# Reading a minibinder interface, mutation by mutation

A phenylalanine sits on a loop of this target with its aromatic ring open to a partner, and much of the interface gathers around it. The target is a nucleotide modification associated domain-containing protein, or one domain of it. The binder is an 81-residue minibinder of four helices. Every structure and every binding effect below is computed; none is measured.

Target sequence: MKFDDKLDKQVKKITDLLKFKNKSYGNSALEPANIFSQANAIDSLSARIDDKLMRIKNKGIYDATEDTVKDLIGYLLLLLMAIEERESKIKNESKTSFANSTLQI

Starting design: SSGRELIDAIVRIIREVLAEEGLGDISEDAFDSLFDDYLMPYMMPGALNGLPAPEMGSPAFREAVSRHTRQVLRVLRAARQ

A model of the two together, with the target as the first chain:
Amino acid sequence: MKFDDKLDKQVKKITDLLKFKNKSYGNSALEPANIFSQANAIDSLSARIDDKLMRIKNKGIYDATEDTVKDLIGYLLLLLMAIEERESKIKNESKTSFANSTLQI
Amino acid sequence: SSGRELIDAIVRIIREVLAEEGLGDISEDAFDSLFDDYLMPYMMPGALNGLPAPEMGSPAFREAVSRHTRQVLRVLRAARQ
């Protein structure tokens, strides 16, 4: 397997796992909970990422299971999504403020 | 950090529910798997869609975390059939 194929395989494993978790356990009755807000998502994800990094530090690479590394990658992807969502909100607020200023007469 | 405080508050409530459900003695590894696979990922989608959430420490916050935890346990128990 060539480098690009190996990379694509790992990326697909992570994205498939995150998509599965997001679909309310496939067809199960488990629905997403509204517990985190946009305002606290980045800090909360950062705290959980710290927990996963501390586990690797304390147990070492050989004791850090593939599951710990997969969890860390998954949380980093969610963190990027949360940052992007915050940036989108900031852009929309700037557009609304600019539009309001333009309509002043 | 406020994110650490929030994670700690959520974990505390989850562990209280687990104890009420007879699962207070699960290993740290089992708790981490439950949290990372079944709890935390389902708590984030509202944040990623800009939905409001209950304030930390409020009764609504406690109820939301407790309800979600019990829903997860219900699904996992049903999957053992």
């Amino acid at each position: 397997m060539k480098f690009d194929d190996k990379l694509d395989k790992q990326v697909k494993k992570i994205t498939d796992l995150l998509k599965f978790k997001n679909k309310s356990y496939g067809n199960s009755a488990l629905e997403p909970a509204n517990i985190f807000s946009q305002a606290n998502a980045i800090d909360s994800l950062s705290a959980r990422i710290d927990d996963k990094l501390m586990r690797i530090k304390n147990k070492g690479i050989y004791d850090a299971t593939e599951d710990t590394v997969k969890d860390l990658i998954g949380y980093l992807l969610l963190l990027l999504m949360a940052i992007e969502e915050r940036e989108s909100k900031i852009k929309n607020e700037s557009k609304t403020s600019f539009a309001n200023s333009t309509l002043q007469i | 950090s406020s994110g650490r405080e929030l994670i700690d508050a959520i974990v505390r409530i989850i562990r209280e529910v687990l104890a009420e459900e007879g699962l207070g003695d699960i290993s740290e590894d089992a708790f981490d798997s439950l949290f990372d696979d079944y709890l935390m990922p389902y708590m984030m989608p509202g944040a990623l869609n800009g939905l409001p959430a209950p304030e930390m420490g409020s009764p609504a916050f406690r109820e939301a975390v407790s309800r979600h935890t019990r829903q997860v346990l219900r699904v996992l128990r049903a999957a053992r059939q």

That phenylalanine is F36. Beside it on the loop lie I35 and N34, and the helix that follows carries S44, A47, R48, D51, K52 and R55, a largely basic stretch. Farther along are acidic D67 and D71, then Y75, and finally the greasy pair M81 and A82. K21, N22 and Y25 complete the site.

In the starting design, binder helix 1 lays L6, I7 and I10 against F36. Helix 2 points D29, D32 and D36 at the basic residues. The loop residues M40, P41 and Y42 bridge to helix 3, whose M43 and M44 also reach F36. Helix 4 lies over I35, A33 and L30. Each mutant below is compared with the incumbent, the best design so far.

## P45->Q

This mutation, near the start of binder helix 3, is expected to enhance affinity, and the mutant becomes the incumbent. P45 only grazes the target's N22 and P32, and Q45 makes an equally light contact with A33. Contacts this slight don't explain the gain.

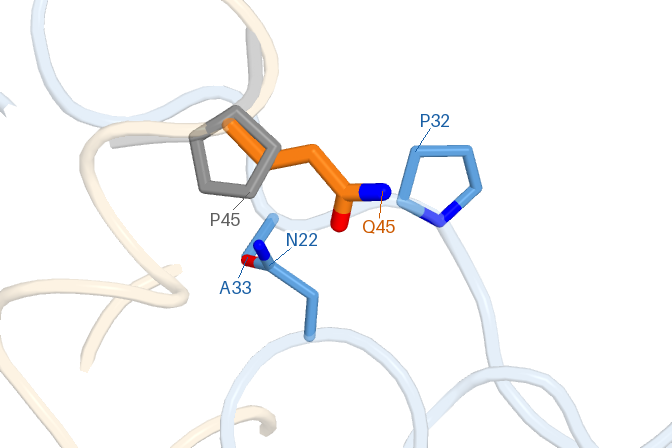
The P45->Q mutation near target residues N22, P32 and A33, with the old side chain in gray, the new one in orange and the target in blue. Each close-up shows one of several predicted models, with close polar atoms joined by dashes; a bond that most other predictions lack is treated as absent in the text.

## V65->L and V72->L

Two valines on binder helix 4 become leucines, and the calculation sees essentially no change, so the incumbent stays. L65 packs on the target's I35 just as V65 does. V72 has no steady partner, and L72 gains only a light touch on L30. The extra carbon in each side chain seems to find little new surface.

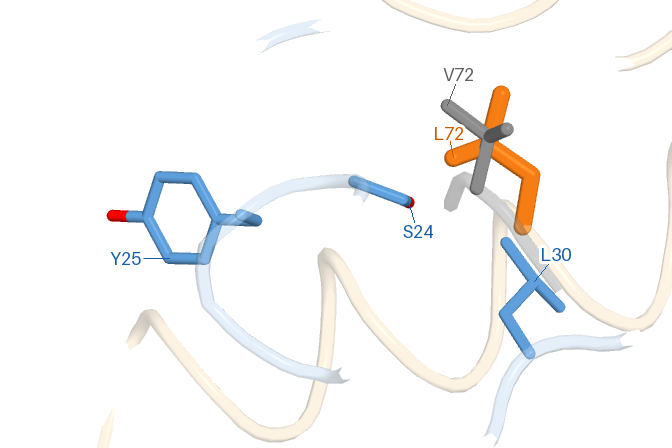
The V72->L mutation near target residues S24, Y25 and L30.

## G3->Y and F35->W

With G3->Y on helix 1 and F35->W on helix 2, the mutant falls far behind in the prediction, and the incumbent stays. Y3 does pack on the target's D43 and A47, where G3 makes only slight contact, and W35 stays on R48 as F35 does. But neighboring R4 loses its packing and hydrogen bond at A47 and its salt bridge with D51. Perhaps the bulk of Y3 displaces R4, though the two mutations can't be separated.

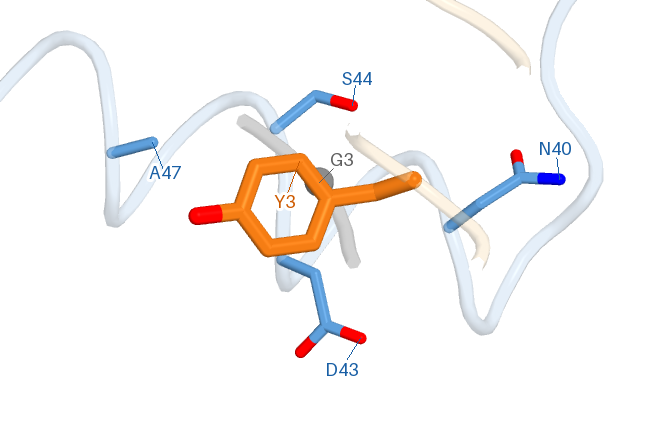
The G3->Y mutation near target residues N40, D43, S44 and A47.

## D32->E and H68->L

D32->E on helix 2 and H68->L on helix 4 together leave predicted affinity about where it was, and the incumbent is kept. E32 holds its salt bridge with the target's R48 but trades R55 for K52. L68 packs on A33, as H68 does. The acid's charge is conserved among several basic partners, which may be why the swap costs so little.

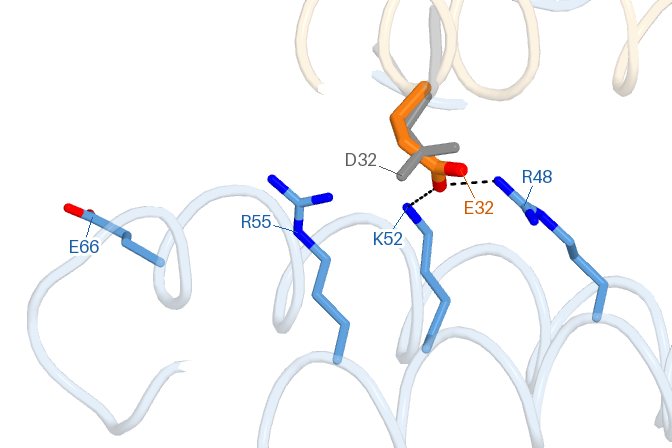
The D32->E mutation near target residues R48, K52, R55 and E66.

## F35->H and P41->E

Here F35->H on helix 2 joins P41->E in the loop that follows, and the pair is disfavored by the calculation; the incumbent stands. H35 still packs on the target's R48. P41 packs on K21, while E41 hardly meets it and forms no salt bridge there. The lost packing may matter, but the pair doesn't show which mutation does the harm.

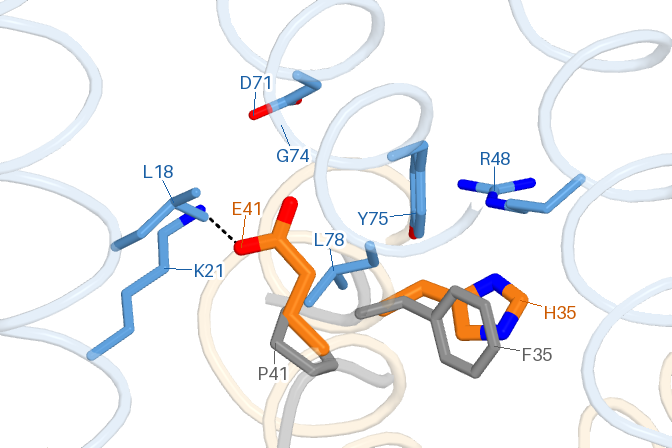
The F35->H and P41->E mutations near target residues L18, K21, R48, D71, G74, Y75 and L78.

## R4->F and L48->I

R4->F on helix 1 and L48->I on helix 3 are together expected to reduce affinity, so the incumbent remains. F4 keeps the packing on the target's A47 but gives up R4's hydrogen bond to the A47 backbone and its salt bridge with D51. I48 packs on M81 and A82 just as L48 does. The likelier cost is the missing charge at position 4, an inference the pairing leaves open.

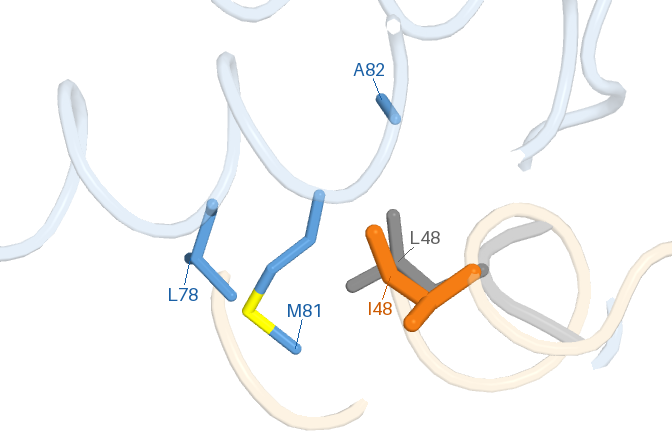
The L48->I mutation near target residues L78, M81 and A82.

## D32->E, D36->Y and D37->N

Three acids on helix 2 change at once, and the mutant comes out behind in the prediction; the incumbent is retained. Y36 spreads over the target's L17, L18, D71, G74 and Y75, but D36's salt bridges with R48 and K52 vanish, as does its hydrogen bond to Y75. N37 loses the salt bridge D37 makes with K21. More packing apparently doesn't repay the lost charge pairs. The contribution of each mutation stays unresolved.

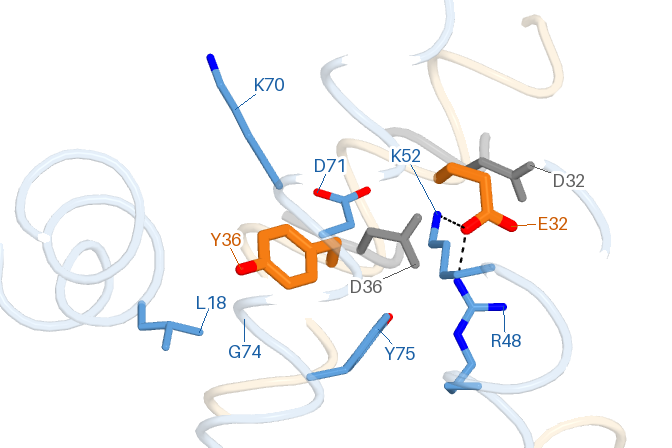
The D32->E and D36->Y mutations near target residues L18, R48, K52, K70, D71, G74 and Y75.

## M40->W

Alone in the loop after helix 2, this mutation is computed to be unfavorable, and the incumbent holds. W40 packs on the same target residues as M40: F36, L45 and Y75. Meanwhile the binder's M44 loses its packing on A41. Tryptophan is larger and more rigid than methionine, so it may fit less easily into the same space.

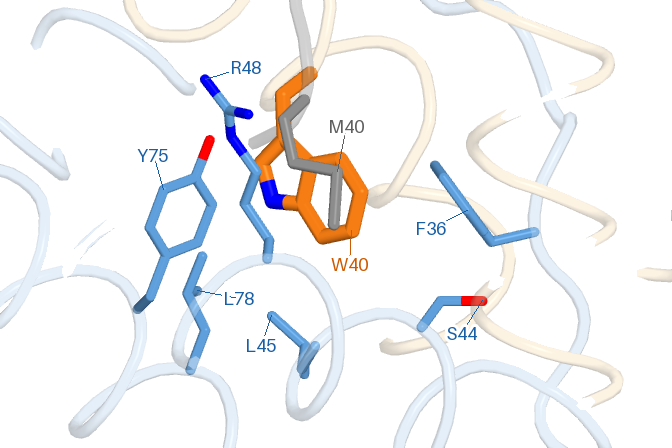
The M40->W mutation near target residues F36, S44, L45, R48, Y75 and L78.

## D37->R and Y38->H

At the end of helix 2, D37->R and Y38->H together come out ahead in the prediction, and this mutant is the new incumbent. D37 pairs with the target's K21 but sits close to D71, another acid. R37 forms salt bridges with D67 and D71, and its backbone hydrogen-bonds to K21. H38 leaves F20 to pack on and hydrogen-bond to Y25. Relief of the repulsion between D37 and D71 is a plausible source of the gain, though H38 may share in it.

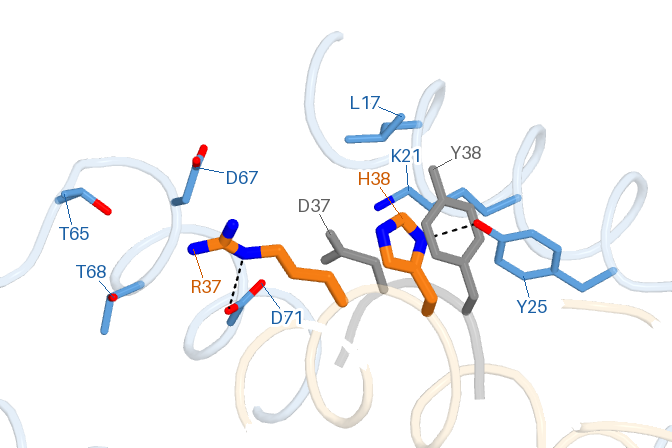
The D37->R and Y38->H mutations near target residues L17, K21, Y25, T65, D67, T68 and D71.

## L6->A, F35->I and V65->S

These mutations on helices 1, 2 and 4 are together disfavored by the calculation, and the incumbent stays. A6 still packs on the target's F36 but no longer on N40. The binder's new I35 only brushes R48 and Y75, and S65 only brushes the target's I35. All three side chains shrink, so lost nonpolar contact is the natural suspect, with no way to divide the blame.

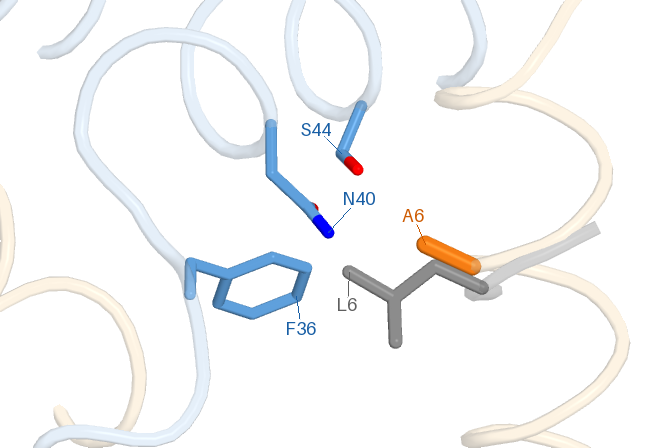
The L6->A mutation near target residues F36, N40 and S44.

## L6->K, I10->V and D36->E

With two changes on helix 1 and one on helix 2, this mutant is expected to have much lower affinity, and the incumbent is kept. K6 still packs on the target's F36 and N40 and adds hydrogen bonds to N40 and the I35 backbone. V10, however, touches I35 and F36 only lightly. E36 keeps its salt bridges with R48 and K52 and gains one with R55, but no longer packs on D71 or Y75. Nearby, D29 and D32 lose salt bridges. The longer acid may disturb that network, though the three effects are entangled.

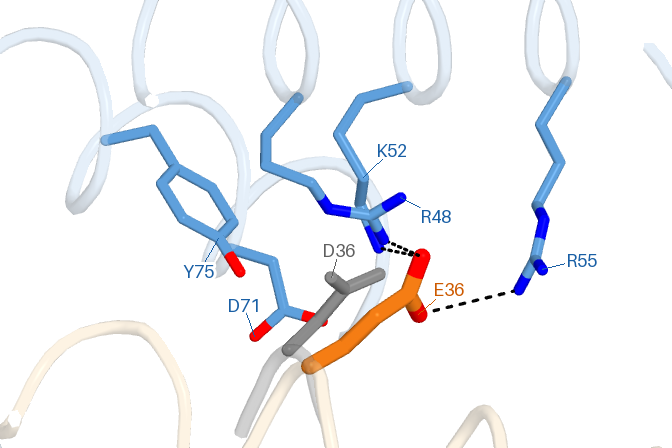
The D36->E mutation near target residues R48, K52, R55, D71 and Y75.

## Y42->F, G46->A and F61->W

Changes in the loop, helix 3 and helix 4 are together computed to be favorable, and the mutant becomes the incumbent. F42 keeps all of Y42's contacts with the target's L18, K21, N22, Y25 and N27. A46 adds packing on P32 and N34 while its backbone stays bonded to A33. W61 packs on I35 and hydrogen-bonds to its backbone, where F61 only touches it. The added contacts at 46 and 61 fit the gain, but no single mutation can claim it.

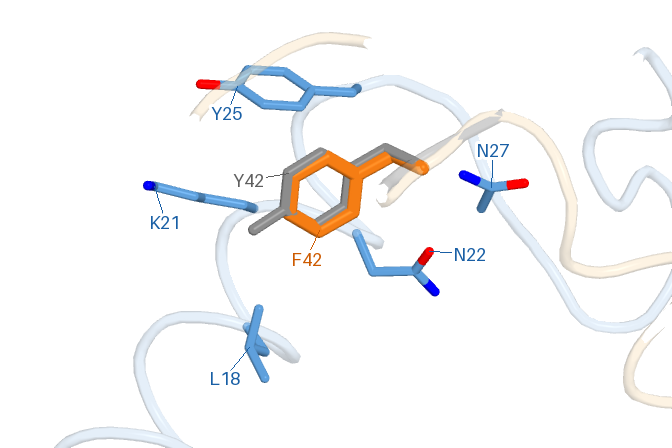
The Y42->F mutation near target residues L18, K21, N22, Y25 and N27.

## F42->P, A47->L and L48->E

One loop mutation and two on helix 3 leave this mutant far behind in the prediction, so the incumbent stays. The model finds no placement it trusts, and the new contacts can't be read. What is at stake is clear from the incumbent: F42 packs among the target's L18, K21, N22 and Y25, A47 on S37 and Q38, and L48 on M81 and A82. A charged E48 facing that last, greasy pair is one likely problem among three candidates.

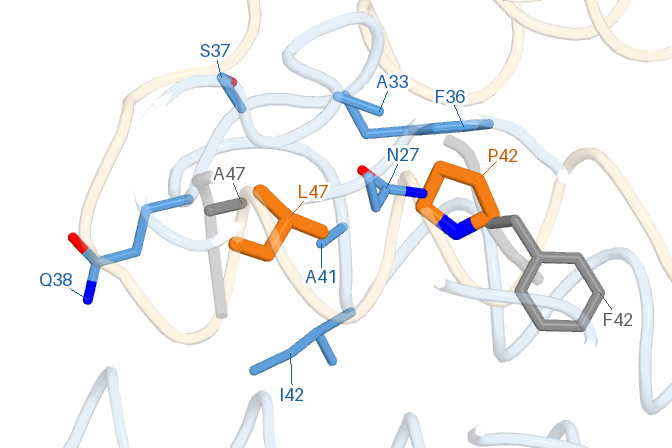
The F42->P and A47->L mutations laid onto the earlier design's pose, near target residues N27, A33, F36, S37, Q38, A41 and I42.

## A47->V and L51->V

A47->V on helix 3 and L51->V in the next loop are expected to reduce affinity together, and the incumbent stands. V47 actually gains packing on the target's F36 and A41. V51 touches N34 lightly, much as L51 touches P32. Elsewhere, Q45 loses its packing on N22, and the G50 backbone loses its hydrogen bond to E85. Extra bulk at 47 may shift helix 3, but the contacts don't prove it.

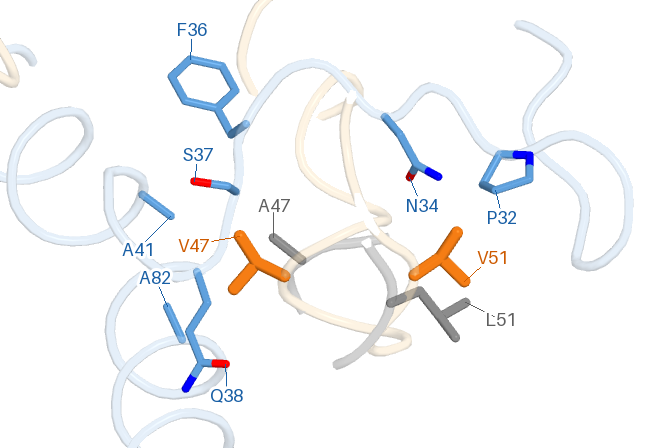
The A47->V and L51->V mutations near target residues P32, N34, F36, S37, Q38, A41 and A82.

## P41->A

This single loop mutation is strongly disfavored by the calculation, and the incumbent is retained. P41 packs on the target's Y75, whereas A41 packs on L18. Its neighbors suffer too: H38 loses its hydrogen bond to Y25, and the R37 backbone loses its bond to K21. Proline is more rigid than alanine, so the loop may be held less firmly without it.

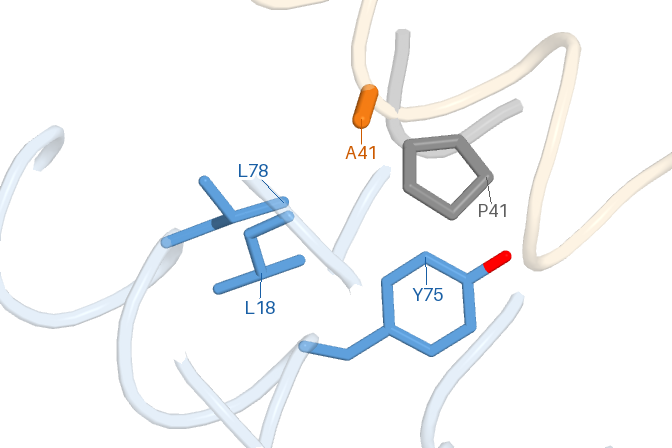
The P41->A mutation near target residues L18, Y75 and L78.

## M43->D and Q71->M

M43->D on helix 3 and Q71->M on helix 4 together come out behind in the prediction; the incumbent holds. D43 in the binder gains a hydrogen bond to the target's A33 backbone but loses the backbone pairing with I35 and F36. M71 moves to L30, giving up Q71's hydrogen bond to the S24 backbone and its packing on Y25. An acid is a poor match for I35 and F36, though Q71's losses could weigh as much.

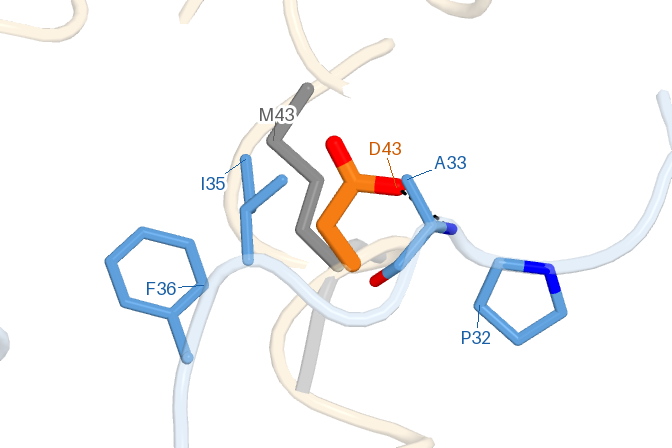
The M43->D mutation near target residues P32, A33, I35 and F36.

## F42->R, M43->F and A47->L

These loop and helix 3 mutations are computed to be unfavorable as a set, and the incumbent stays. R42 packs only on the target's L30, leaving L18, K21, N22 and Y25, and its backbone no longer bonds to N27. F43 still packs on I35 and F36 but loses the backbone pairing there. L47 keeps A47's contacts. A charged side chain probably suits F42's mostly nonpolar setting poorly, with K21 close by, but the set can't confirm it.

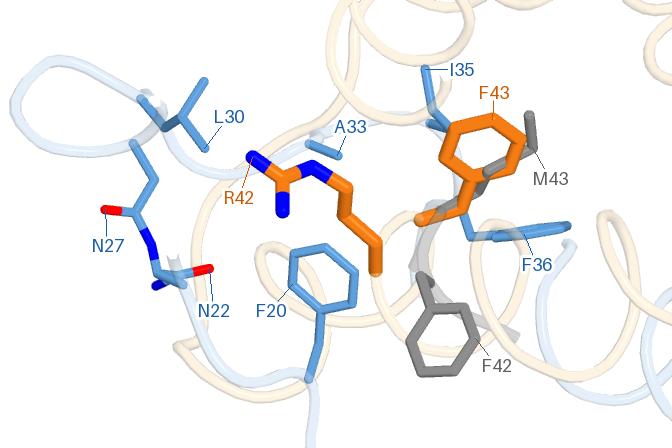
The F42->R and M43->F mutations near target residues F20, N22, N27, L30, A33, I35 and F36.

## S2->H, I7->N and A46->Q

Two helix 1 mutations and one on helix 3 give a mutant predicted to bind far worse, and the incumbent is kept. H2 loses S2's hydrogen bond to the target's D43. N7 gains hydrogen bonds at S44 but no longer packs on R48. Q46 packs on P32 and A33, losing N34 and the backbone pairing with A33. The larger Q46 may push the helix away from that loop, but the other two changes are also suspects.

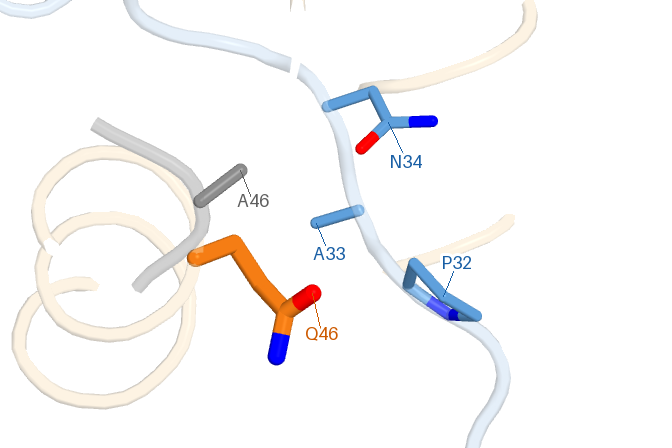
The A46->Q mutation near target residues P32, A33 and N34.

## R37->Q

On its own, this helix 2 mutation is neither favored nor disfavored by the calculation, and the incumbent is unchanged. Q37 loses the packing and salt bridges R37 makes with the target's D67 and D71, yet its backbone still bonds to K21. Those salt bridges apparently add little net affinity, perhaps because water already serves the charges well.

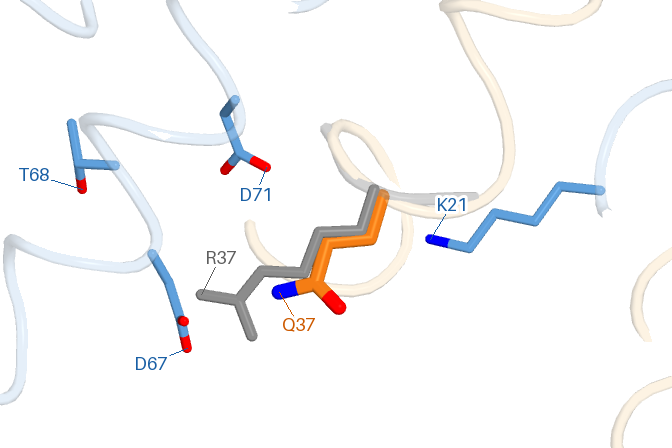
The R37->Q mutation near target residues K21, D67, T68 and D71.

## The final design

The overall best is the mutant that brought in F42, A46 and W61, on top of Q45, R37 and H38. It is predicted to bind far better than the starting design.

Final design: SSGRELIDAIVRIIREVLAEEGLGDISEDAFDSLFDRHLMPFMMQAALNGLPAPEMGSPAWREAVSRHTRQVLRVLRAARQ

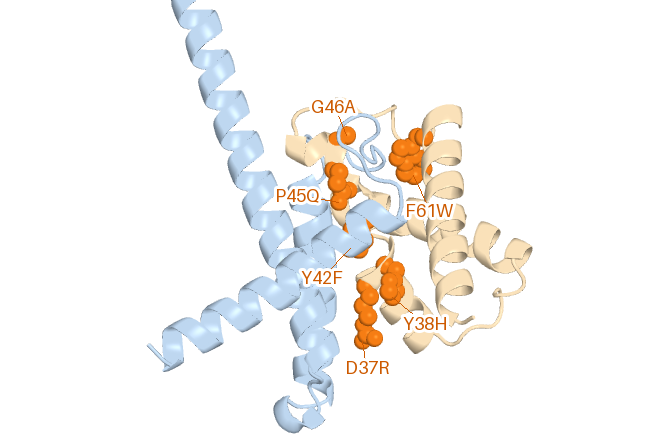
The whole final complex, with the target in pale blue, the binder in pale orange and the side chains that differ from the start as orange spheres.

## What this target wants from a binder

Around F36 and I35, the predictions favor nonpolar side chains: L6, I10, M43 and M44, with M40 reaching across to Y75. Shrinking or charging these positions only appears in losing combinations, so the case is suggestive. For M40 it is firmer, since tryptophan alone loses.

The basic stretch of R48, K52 and R55 calls for acids at 29, 32 and 36. Position 32 seems to accept glutamate; at 36, both tyrosine and glutamate sit in losing sets. R4 looks worth keeping for D51. Near D71, a further acid at 37 is best avoided, while arginine and glutamine there score alike.

The loop after helix 2 is the least forgiving. P41 should stay: alanine alone costs a great deal. At 42 an aromatic suits the pocket formed by L18, K21, N22 and Y25, and the proline and arginine mutants both lose, in company. On helix 3, glutamine is favored over proline at 45, small alanines look right at 46 and 47, and a nonpolar residue belongs at 48, facing M81 and A82. On helix 4, W61 is a promising partner for I35, and leucine does as well as valine at 65 and 72.

Above all, the predictions advise against buying new contacts at the expense of neighbors that already fit.